Nanobody substitutions against a Bacteroidota HMA domain

The starting design is a nanobody modelled against an HMA domain-containing protein from Bacteroidota. All structures and binding effects here are computational predictions, not measurements.

Target: MKKLIIASVFLFAFQLNTKCQDTPKGTEKIEIKTSAVCGMCKERLEKEIGFTKGVRKATLNKDTKVFTIYYNPKKTNTEILKQKIAKTGYDADDVKADEKAHDKLPDCCKKGVESHD

Starting nanobody: QVQLVESGGGLVQAGGSLRLSCAASGFTLGPAIVYWYRQAPGKEREWVAAINVVQGITEYADSVKGRFTISRDNAKNTVYLQMNSLKPEDTAVYYCYVEDDEDYWGQGTQVTVSA

A model of the two together, with the target as the first chain:
């Protein structure tokens, strides 16, 4: 049983190291600037992207408008993620929001509205 | 060694409640999206609910919204489906499905709702 103790300690040390470095093994991180303006934008985008194949975690900071996404690069990639944000109606870095999707957003979520709630 | 095990199924009268469990062994649910599907006799398997286990964000099929609640217990490596206000049309085998690096299906648990 002594060999199992060594393996447990090694795994624990690995987890501590990943805490300092942000990303678990098999996961990549991207930060995408969006046109999101409100808490409803945050909820809408986090739900849409959080259920995208390969996404592990997706958190939008509504104050900075930065969408931080942790994903499995074997299942998805940054271009797919940016296109999905755009098709939800929000700019994603240099990818512009789909106009029809943006027009269907509630008025409080449209570009040019001052950040609130 | 990798397993998903559903439990908590059974026979219940209409209007009753059941809680299903989906317990993972041999891997961690933490990075996964967990789905509940169901298959009634003579019908195709249909999606019921999903949870992003990391964030706790949930989705439901329209037919179960307001009656079913999916939740997680990360310490037990388990996802639950609380089914309230059960109807005879909820009768089915319920499967959990995990999407991670590989796809895993559980063996299913039978839920039978009598009139």
């Amino acid at each position: 049983m002594k060999k199992l103790i060594i393996a447990s300690v090694f795994l624990f040390a690995f987890q501590l190291n990943t805490k300092c470095q942000d990303t678990p093994k098999g996961t990549e991180k991207i930060e995408i600037k969006t046109s999101a303006v409100c808490g409803m934008c945050k909820e809408r985008l986090e739900k849409e992207i959080g259920f995208t194949k390969g996404v592990r975690k997706a958190t939008l900071n509504k104050d900075t408008k930065v969408f931080t996404i942790y994903y499995n690069p074997k299942k998805t990639n940054t271009e797919i993620l940016k296109q999905k944000i755009a098709k939800t109606g929000y700019d994603a870095d240099d990818v512009k929001a789909d106009e029809k999707a943006h027009d269907k957003l509630p008025d409080c979520c449209k570009k040019g509205v001052e950040s609130h709630d | 060694q990798v397993q998903l095990v559903e439990s908590g199924g059974g026979l219940v009268q209409a209007g009753g409640s059941l809680r299903l469990s989906c317990a993972a062994s041999g891997f961690t649910l933490g990075p996964a999206i967990v789905y509940w599907y169901r298959q009634a006799p003579g019908k195709e398997r249909e999606w019921v609910a999903a949870i992003n286990v990391v964030q706790g964000i949930t989705e439901y099929a329209d037919s179960v919204k307001g009656r079913f609640t999916i939740s997680r217990d990360n310490a037990k490596n388990t996802v639950y489906l609380q089914m309230n206000s059960l109807k005879p049309e909820d009768t089915a085998v319920y499967y959990c499905y995990v999407e991670d690096d590989e796809d895993y299906w559980g063996q299913g648990t039978q839920v039978t709702v009598s009139a």

Numbering runs sequentially along each chain, with no antibody scheme. The nanobody's I33 (CDR1) and A50, N52, I57 and E59 (CDR2) surround F51 on a target helix. Its acidic CDR3 faces the target's basic K53, R56 and K75. This design is the first running best.

1. Problem: Nanobody Q55 lies against the target's K57 and A58, hydrogen-bonding to the A58 backbone. What does Q55->W do?

Solution: The variant is inferior by the score and is dropped. It has no reliable docked position, perhaps because a rigid indole fits poorly here and cannot reproduce glutamine's hydrogen bond.

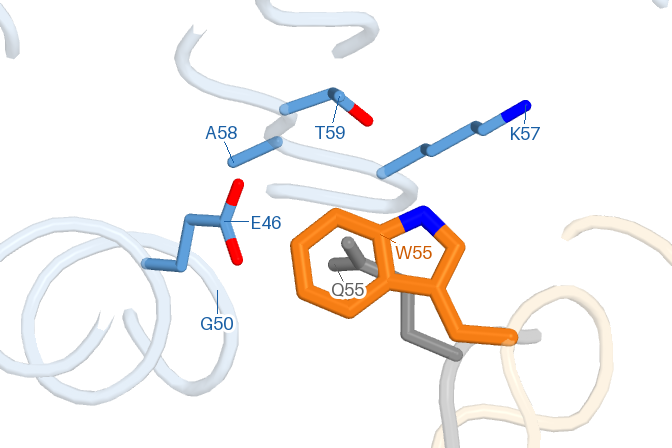
Q55->W beside target E46, G50, K57 and A58, with the old side chain gray, the new one orange and target residues blue. Throughout, dashed lines are the polar contacts of just the one model drawn; some don't hold up in repeat predictions, and the text doesn't count them.

2. Problem: In CDR3, D101 forms a salt bridge with target R56 and a hydrogen bond with N72, while D103 grazes K75. How do D101->A and D103->W fare together?

Solution: The pair is predicted to be deleterious and is discarded. The binding mode becomes uncertain. Removing two carboxylates beside a basic patch is a plausible cause.

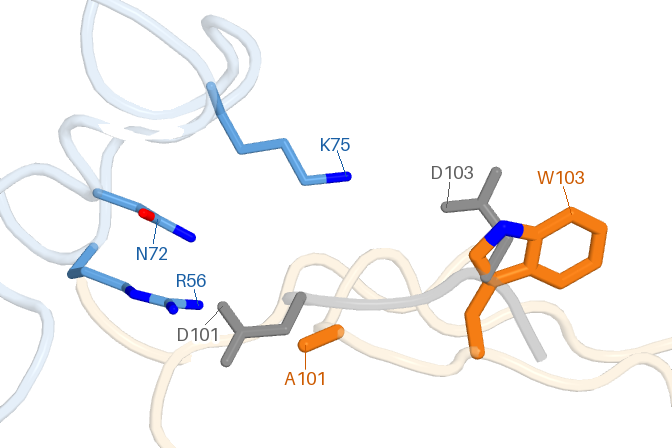
D101->A and D103->W overlaid on the earlier pose, with target R56, N72 and K75.

3. Problem: Nanobody A50 rests against target F51. What follows from A50->N?

Solution: This variant is inferior by the score, so alanine stays. No dependable pose emerges, suggesting that a larger, polar side chain crowds the aromatic ring.

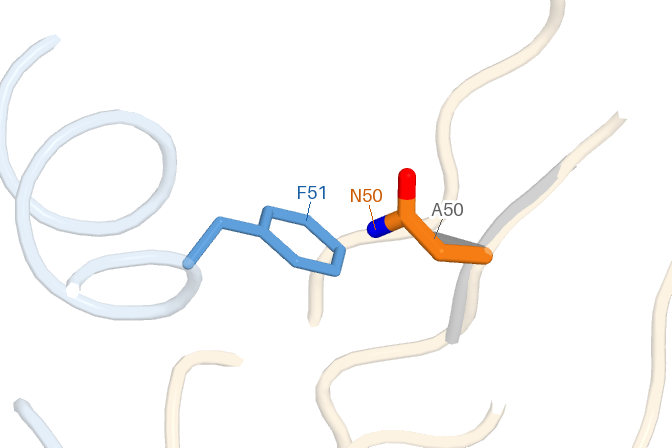
A50->N overlaid on the earlier pose, with target F51.

4. Problem: Nanobody P31 touches target R56 and makes a backbone hydrogen bond to it, and Q55 lies on K57 and A58. What about P31->Y with Q55->M?

Solution: Far superior by the score, this variant becomes the running best. Y31 spreads over the target's D22, T23, P24 and R56, hydrogen-bonding to the D22 backbone. M55 gives up glutamine's hydrogen bond but extends its packing to target E46 and G50. Broader surface coverage probably helps, though either substitution could be responsible.

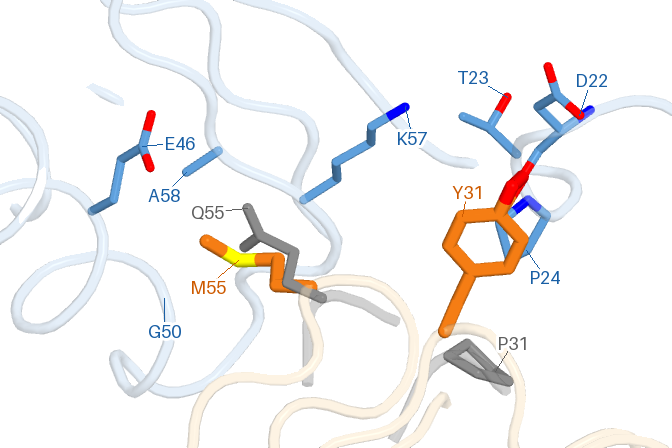
P31->Y and Q55->M among target D22, T23, P24, E46, G50, K57 and A58.

5. Problem: Nanobody E59 now leans on target K47 and F51, and D100 makes a backbone hydrogen bond to K75. What comes of E59->D with D100->L?

Solution: The pair is predicted to be beneficial and joins the running best. D59 keeps the packing and forms a salt bridge with target K47, while L100 adds a backbone hydrogen bond to R56. The shorter acid may place its charge better, but its share of the gain is unknown.

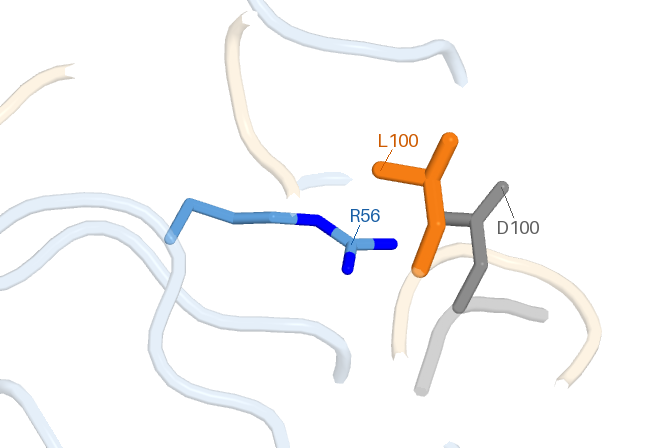
D100->L beside target R56.

6. Problem: Nanobody Y35 only brushes target F51, and T58 brushes K47 and F51. What is the effect of Y35->S with T58->V?

Solution: The variant is predicted to be neutral and is not kept. S35 has no lasting contact and V58 remains marginal, so both positions probably contribute little directly.

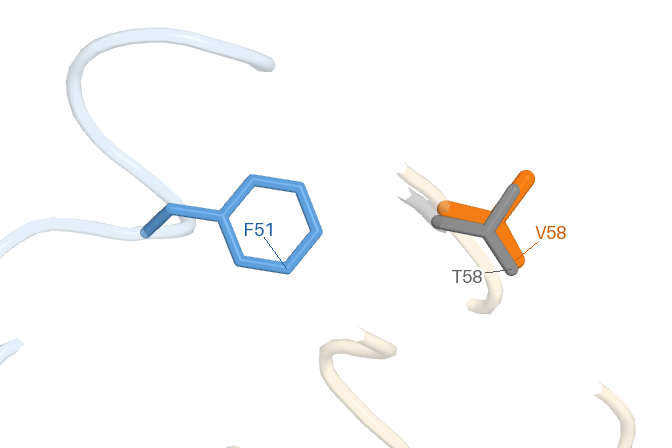
T58->V near target F51.

7. Problem: Nanobody G30 has no consistent contact, while Y31 covers target D22, T23, P24, R56 and K57. How do G30->N and Y31->E compare?

Solution: The score is about level, and the running best stands. N30 stays out of contact, and E31 trades the tyrosine's packing for a salt bridge with target R56. Charge pairing may compensate for the lost surface.

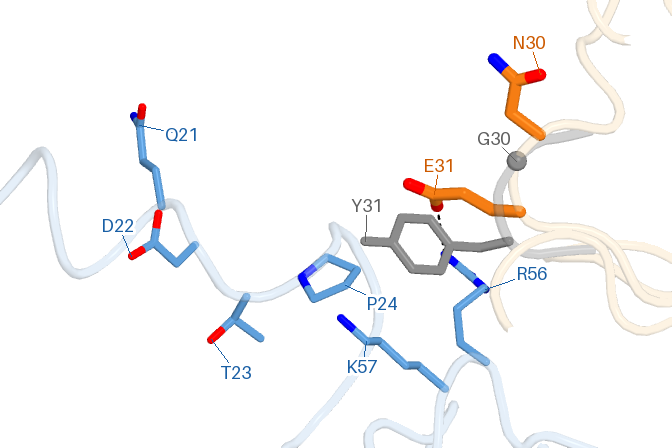
G30->N and Y31->E near target D22, T23, P24, R56 and K57.

8. Problem: Nanobody I33 sits against target F51. What does its isomer do in I33->L?

Solution: Leucine is superior by the score and is carried forward. It still touches F51, while the nanobody's E99 and D103 gain salt bridges with target R56 and K53, respectively. Moving the side-chain branch outward may let CDR3 settle differently.

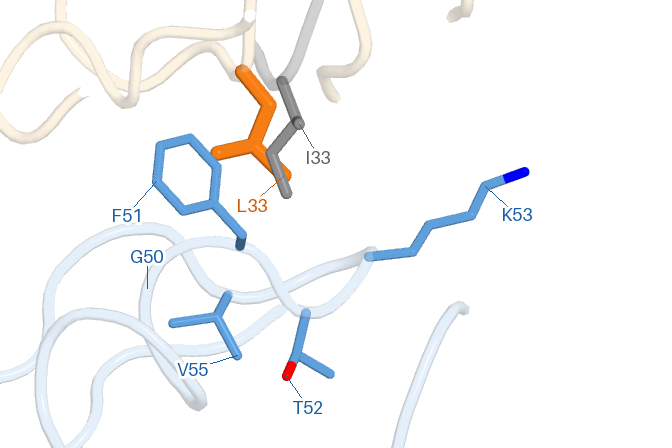
I33->L beside target G50, F51, T52, K53 and V55.

9. Problem: Nanobody L33 contacts target F51, and I57 contacts G50 and F51. What happens with L33->Q and I57->V?

Solution: Predicted to be beneficial, both enter the running best. Q33 stays on F51 and hydrogen-bonds to the target backbone at G50, T52 and V55, while V57 lies on K47 and F51. An amide that satisfies exposed backbone groups at the helix end is a likely reason, although valine may contribute too.

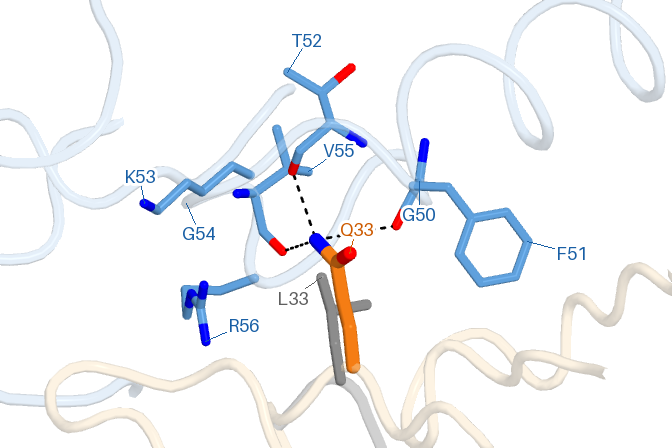
L33->Q beside target G50, F51, T52 and V55.

10. Problem: Nanobody V57 touches target K47 and F51, and L100 lies along R56 with a backbone hydrogen bond to K75. How do V57->W and L100->E perform?

Solution: The variant is far inferior by the score and is set aside. W57 additionally reaches target E43 and E46, and E100 pairs with R56, but the nanobody's Y31 and E99 lose backbone hydrogen bonds to R56. The bulky ring may shift the interface, or the extra acid may compete for that arginine.

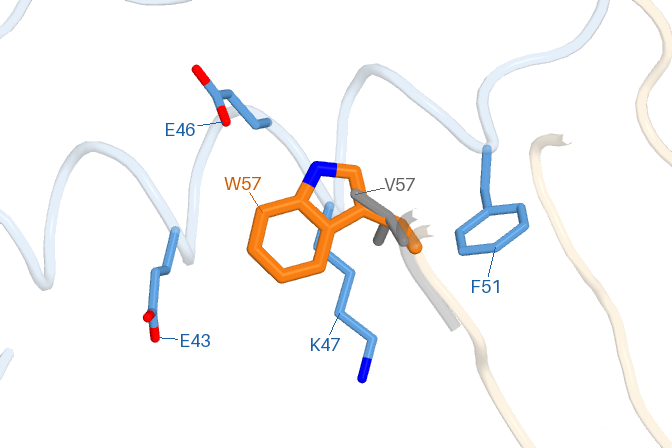
V57->W beside target E43, E46, K47 and F51.

11. Problem: Nanobody M55 spans target E46, G50, K57 and A58. What does the reversion M55->Q do?

Solution: It is predicted to be deleterious, so methionine remains. Glutamine recovers the hydrogen bond to the target's A58 backbone but packs only against K57. This single substitution supports methionine's value, suggesting that flexible, nonpolar packing outweighs that bond.

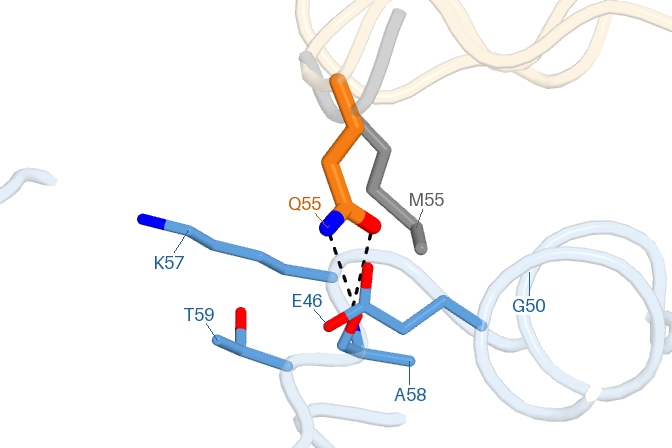
M55->Q beside target E46, G50, K57 and A58.

12. Problem: Nanobody Y35 grazes target F51, while N52 touches F51 and hydrogen-bonds to the G50 backbone. What results from Y35->F with N52->S?

Solution: The pair is predicted to be strongly deleterious and is rejected. The model finds no convincing pose. Since position 35 tolerated serine in variant 6, suspicion falls on residue 52, where serine may be too short to reach the target backbone, but that is untested alone.

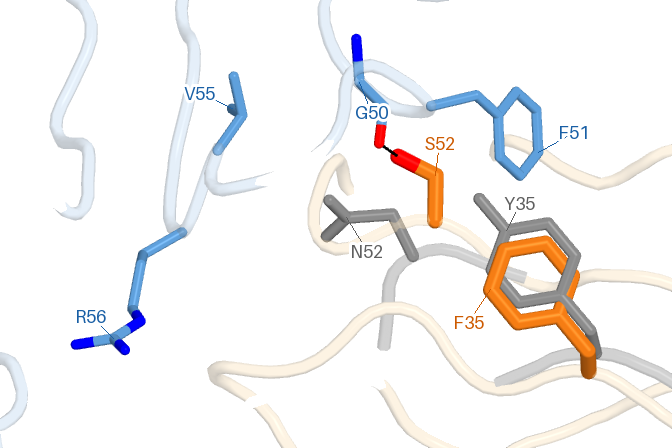
Y35->F and N52->S near target G50, F51, V55 and R56.

13. Problem: Nanobody Q33 bonds to the target backbone at G50, T52 and V55. E99 touches target K53, hydrogen-bonds to G54 and R56, and forms salt bridges with R56 and K75. What about Q33->T with E99->D?

Solution: By the score this variant is far inferior, and it goes no further. T33 retains only packing on target F51, and D99 only the K75 salt bridge. Both shorter side chains probably fall short of their former partners.

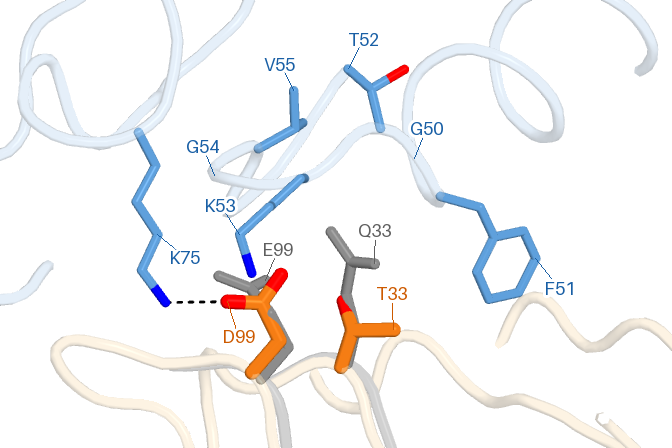
Q33->T and E99->D among target G50, F51, T52, K53, G54, V55 and K75.

14. Problem: Nanobody I51 scarcely meets target F51, and V57 rests on target K47 and F51. How do I51->F and V57->I fare?

Solution: The variant is inferior by the score and is not adopted. The new phenylalanine stays peripheral, I57 contacts target G50 in place of K47, and the nanobody's Y31 and E99 lose bonds to R56. Added bulk in CDR2 may nudge the other loops out of position.

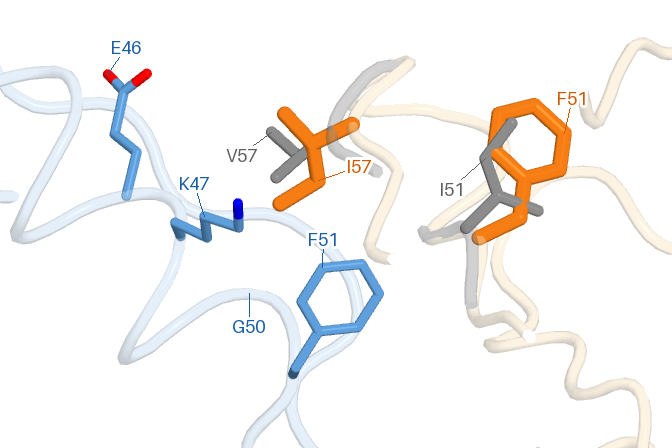
I51->F and V57->I near target E46, K47, G50 and F51.

15. Problem: Nanobody D59 pairs with target K47 and touches F51, while E99 engages K53, G54, R56 and K75. What follows from D59->E with E99->F?

Solution: A strongly deleterious effect is predicted, leaving the running best unchanged. No trustworthy pose is found. Earlier designs docked with E59, so the likelier cause is an uncharged ring replacing E99 among basic residues.

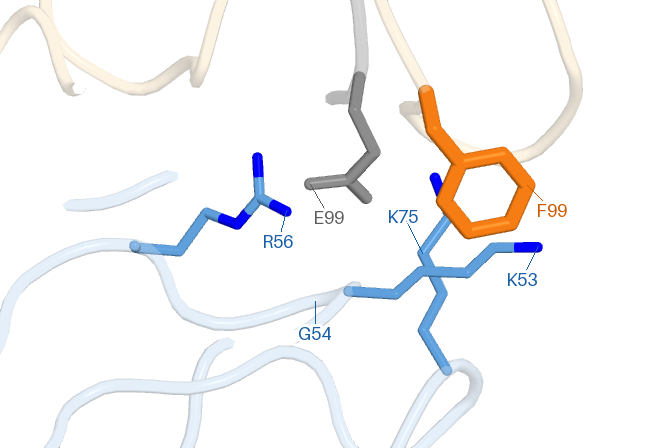
E99->F overlaid on the earlier pose, with target K53, G54, R56 and K75.

16. Problem: Nanobody I51 has only a glancing contact with target F51, and D103 forms a salt bridge with K75. What do I51->R and D103->E do?

Solution: The variant is far inferior by the score and is dropped. R51 remains marginal, E103 switches to target K53, and the nanobody's Y31 and E99 again lose bonds to R56. The contacts do not settle the cause, though position 51 usually faces the nanobody core, where arginine could distort CDR2.

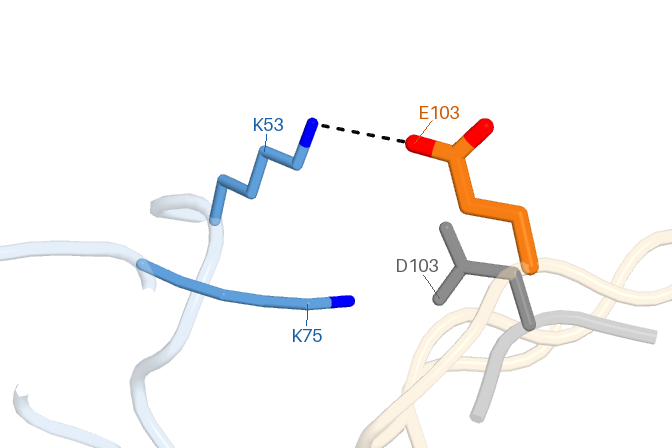
D103->E beside target K53 and K75.

The overall best is variant 9, far superior to the start by the score and with a confidently predicted interface. It carries P31->Y, I33->Q, Q55->M, I57->V, E59->D and D100->L.

Final nanobody: QVQLVESGGGLVQAGGSLRLSCAASGFTLGYAQVYWYRQAPGKEREWVAAINVVMGVTDYADSVKGRFTISRDNAKNTVYLQMNSLKPEDTAVYYCYVELDEDYWGQGTQVTVSA

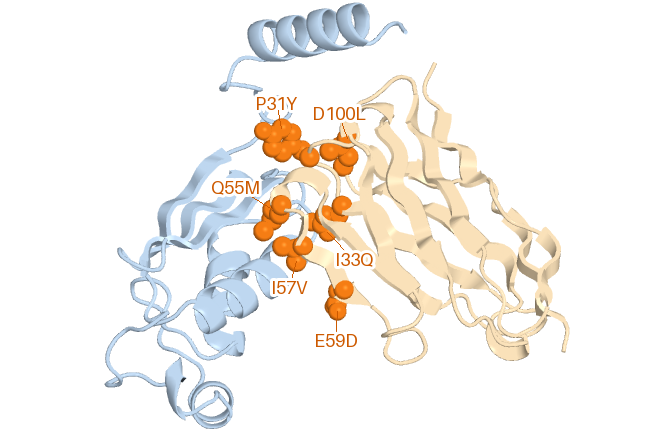
The final complex, with the target pale blue, the nanobody pale orange and side chains that differ from the start as orange spheres.

Around target F51, the predictions favor compact nanobody side chains, A50 and V57, together with the amides Q33 and N52, which hydrogen-bond to the target backbone. They favor flexible, nonpolar M55 across target E46, G50, K57 and A58. For the target's basic residues they favor well-placed acids: D59 for K47, E99 for R56 and K75, and D103 for K75, with D101 bonding to N72. Nanobody Y31 and L100 pack against target R56, although position 31 also appears to accept glutamate.

The predictions disfavor tryptophan at nanobody position 55 and asparagine at 50. With less certainty, because the substitutions came in pairs, they also argue against added bulk at 51 or 57, shortening Q33, N52 or E99, and removing the acids at 99, 101 and 103.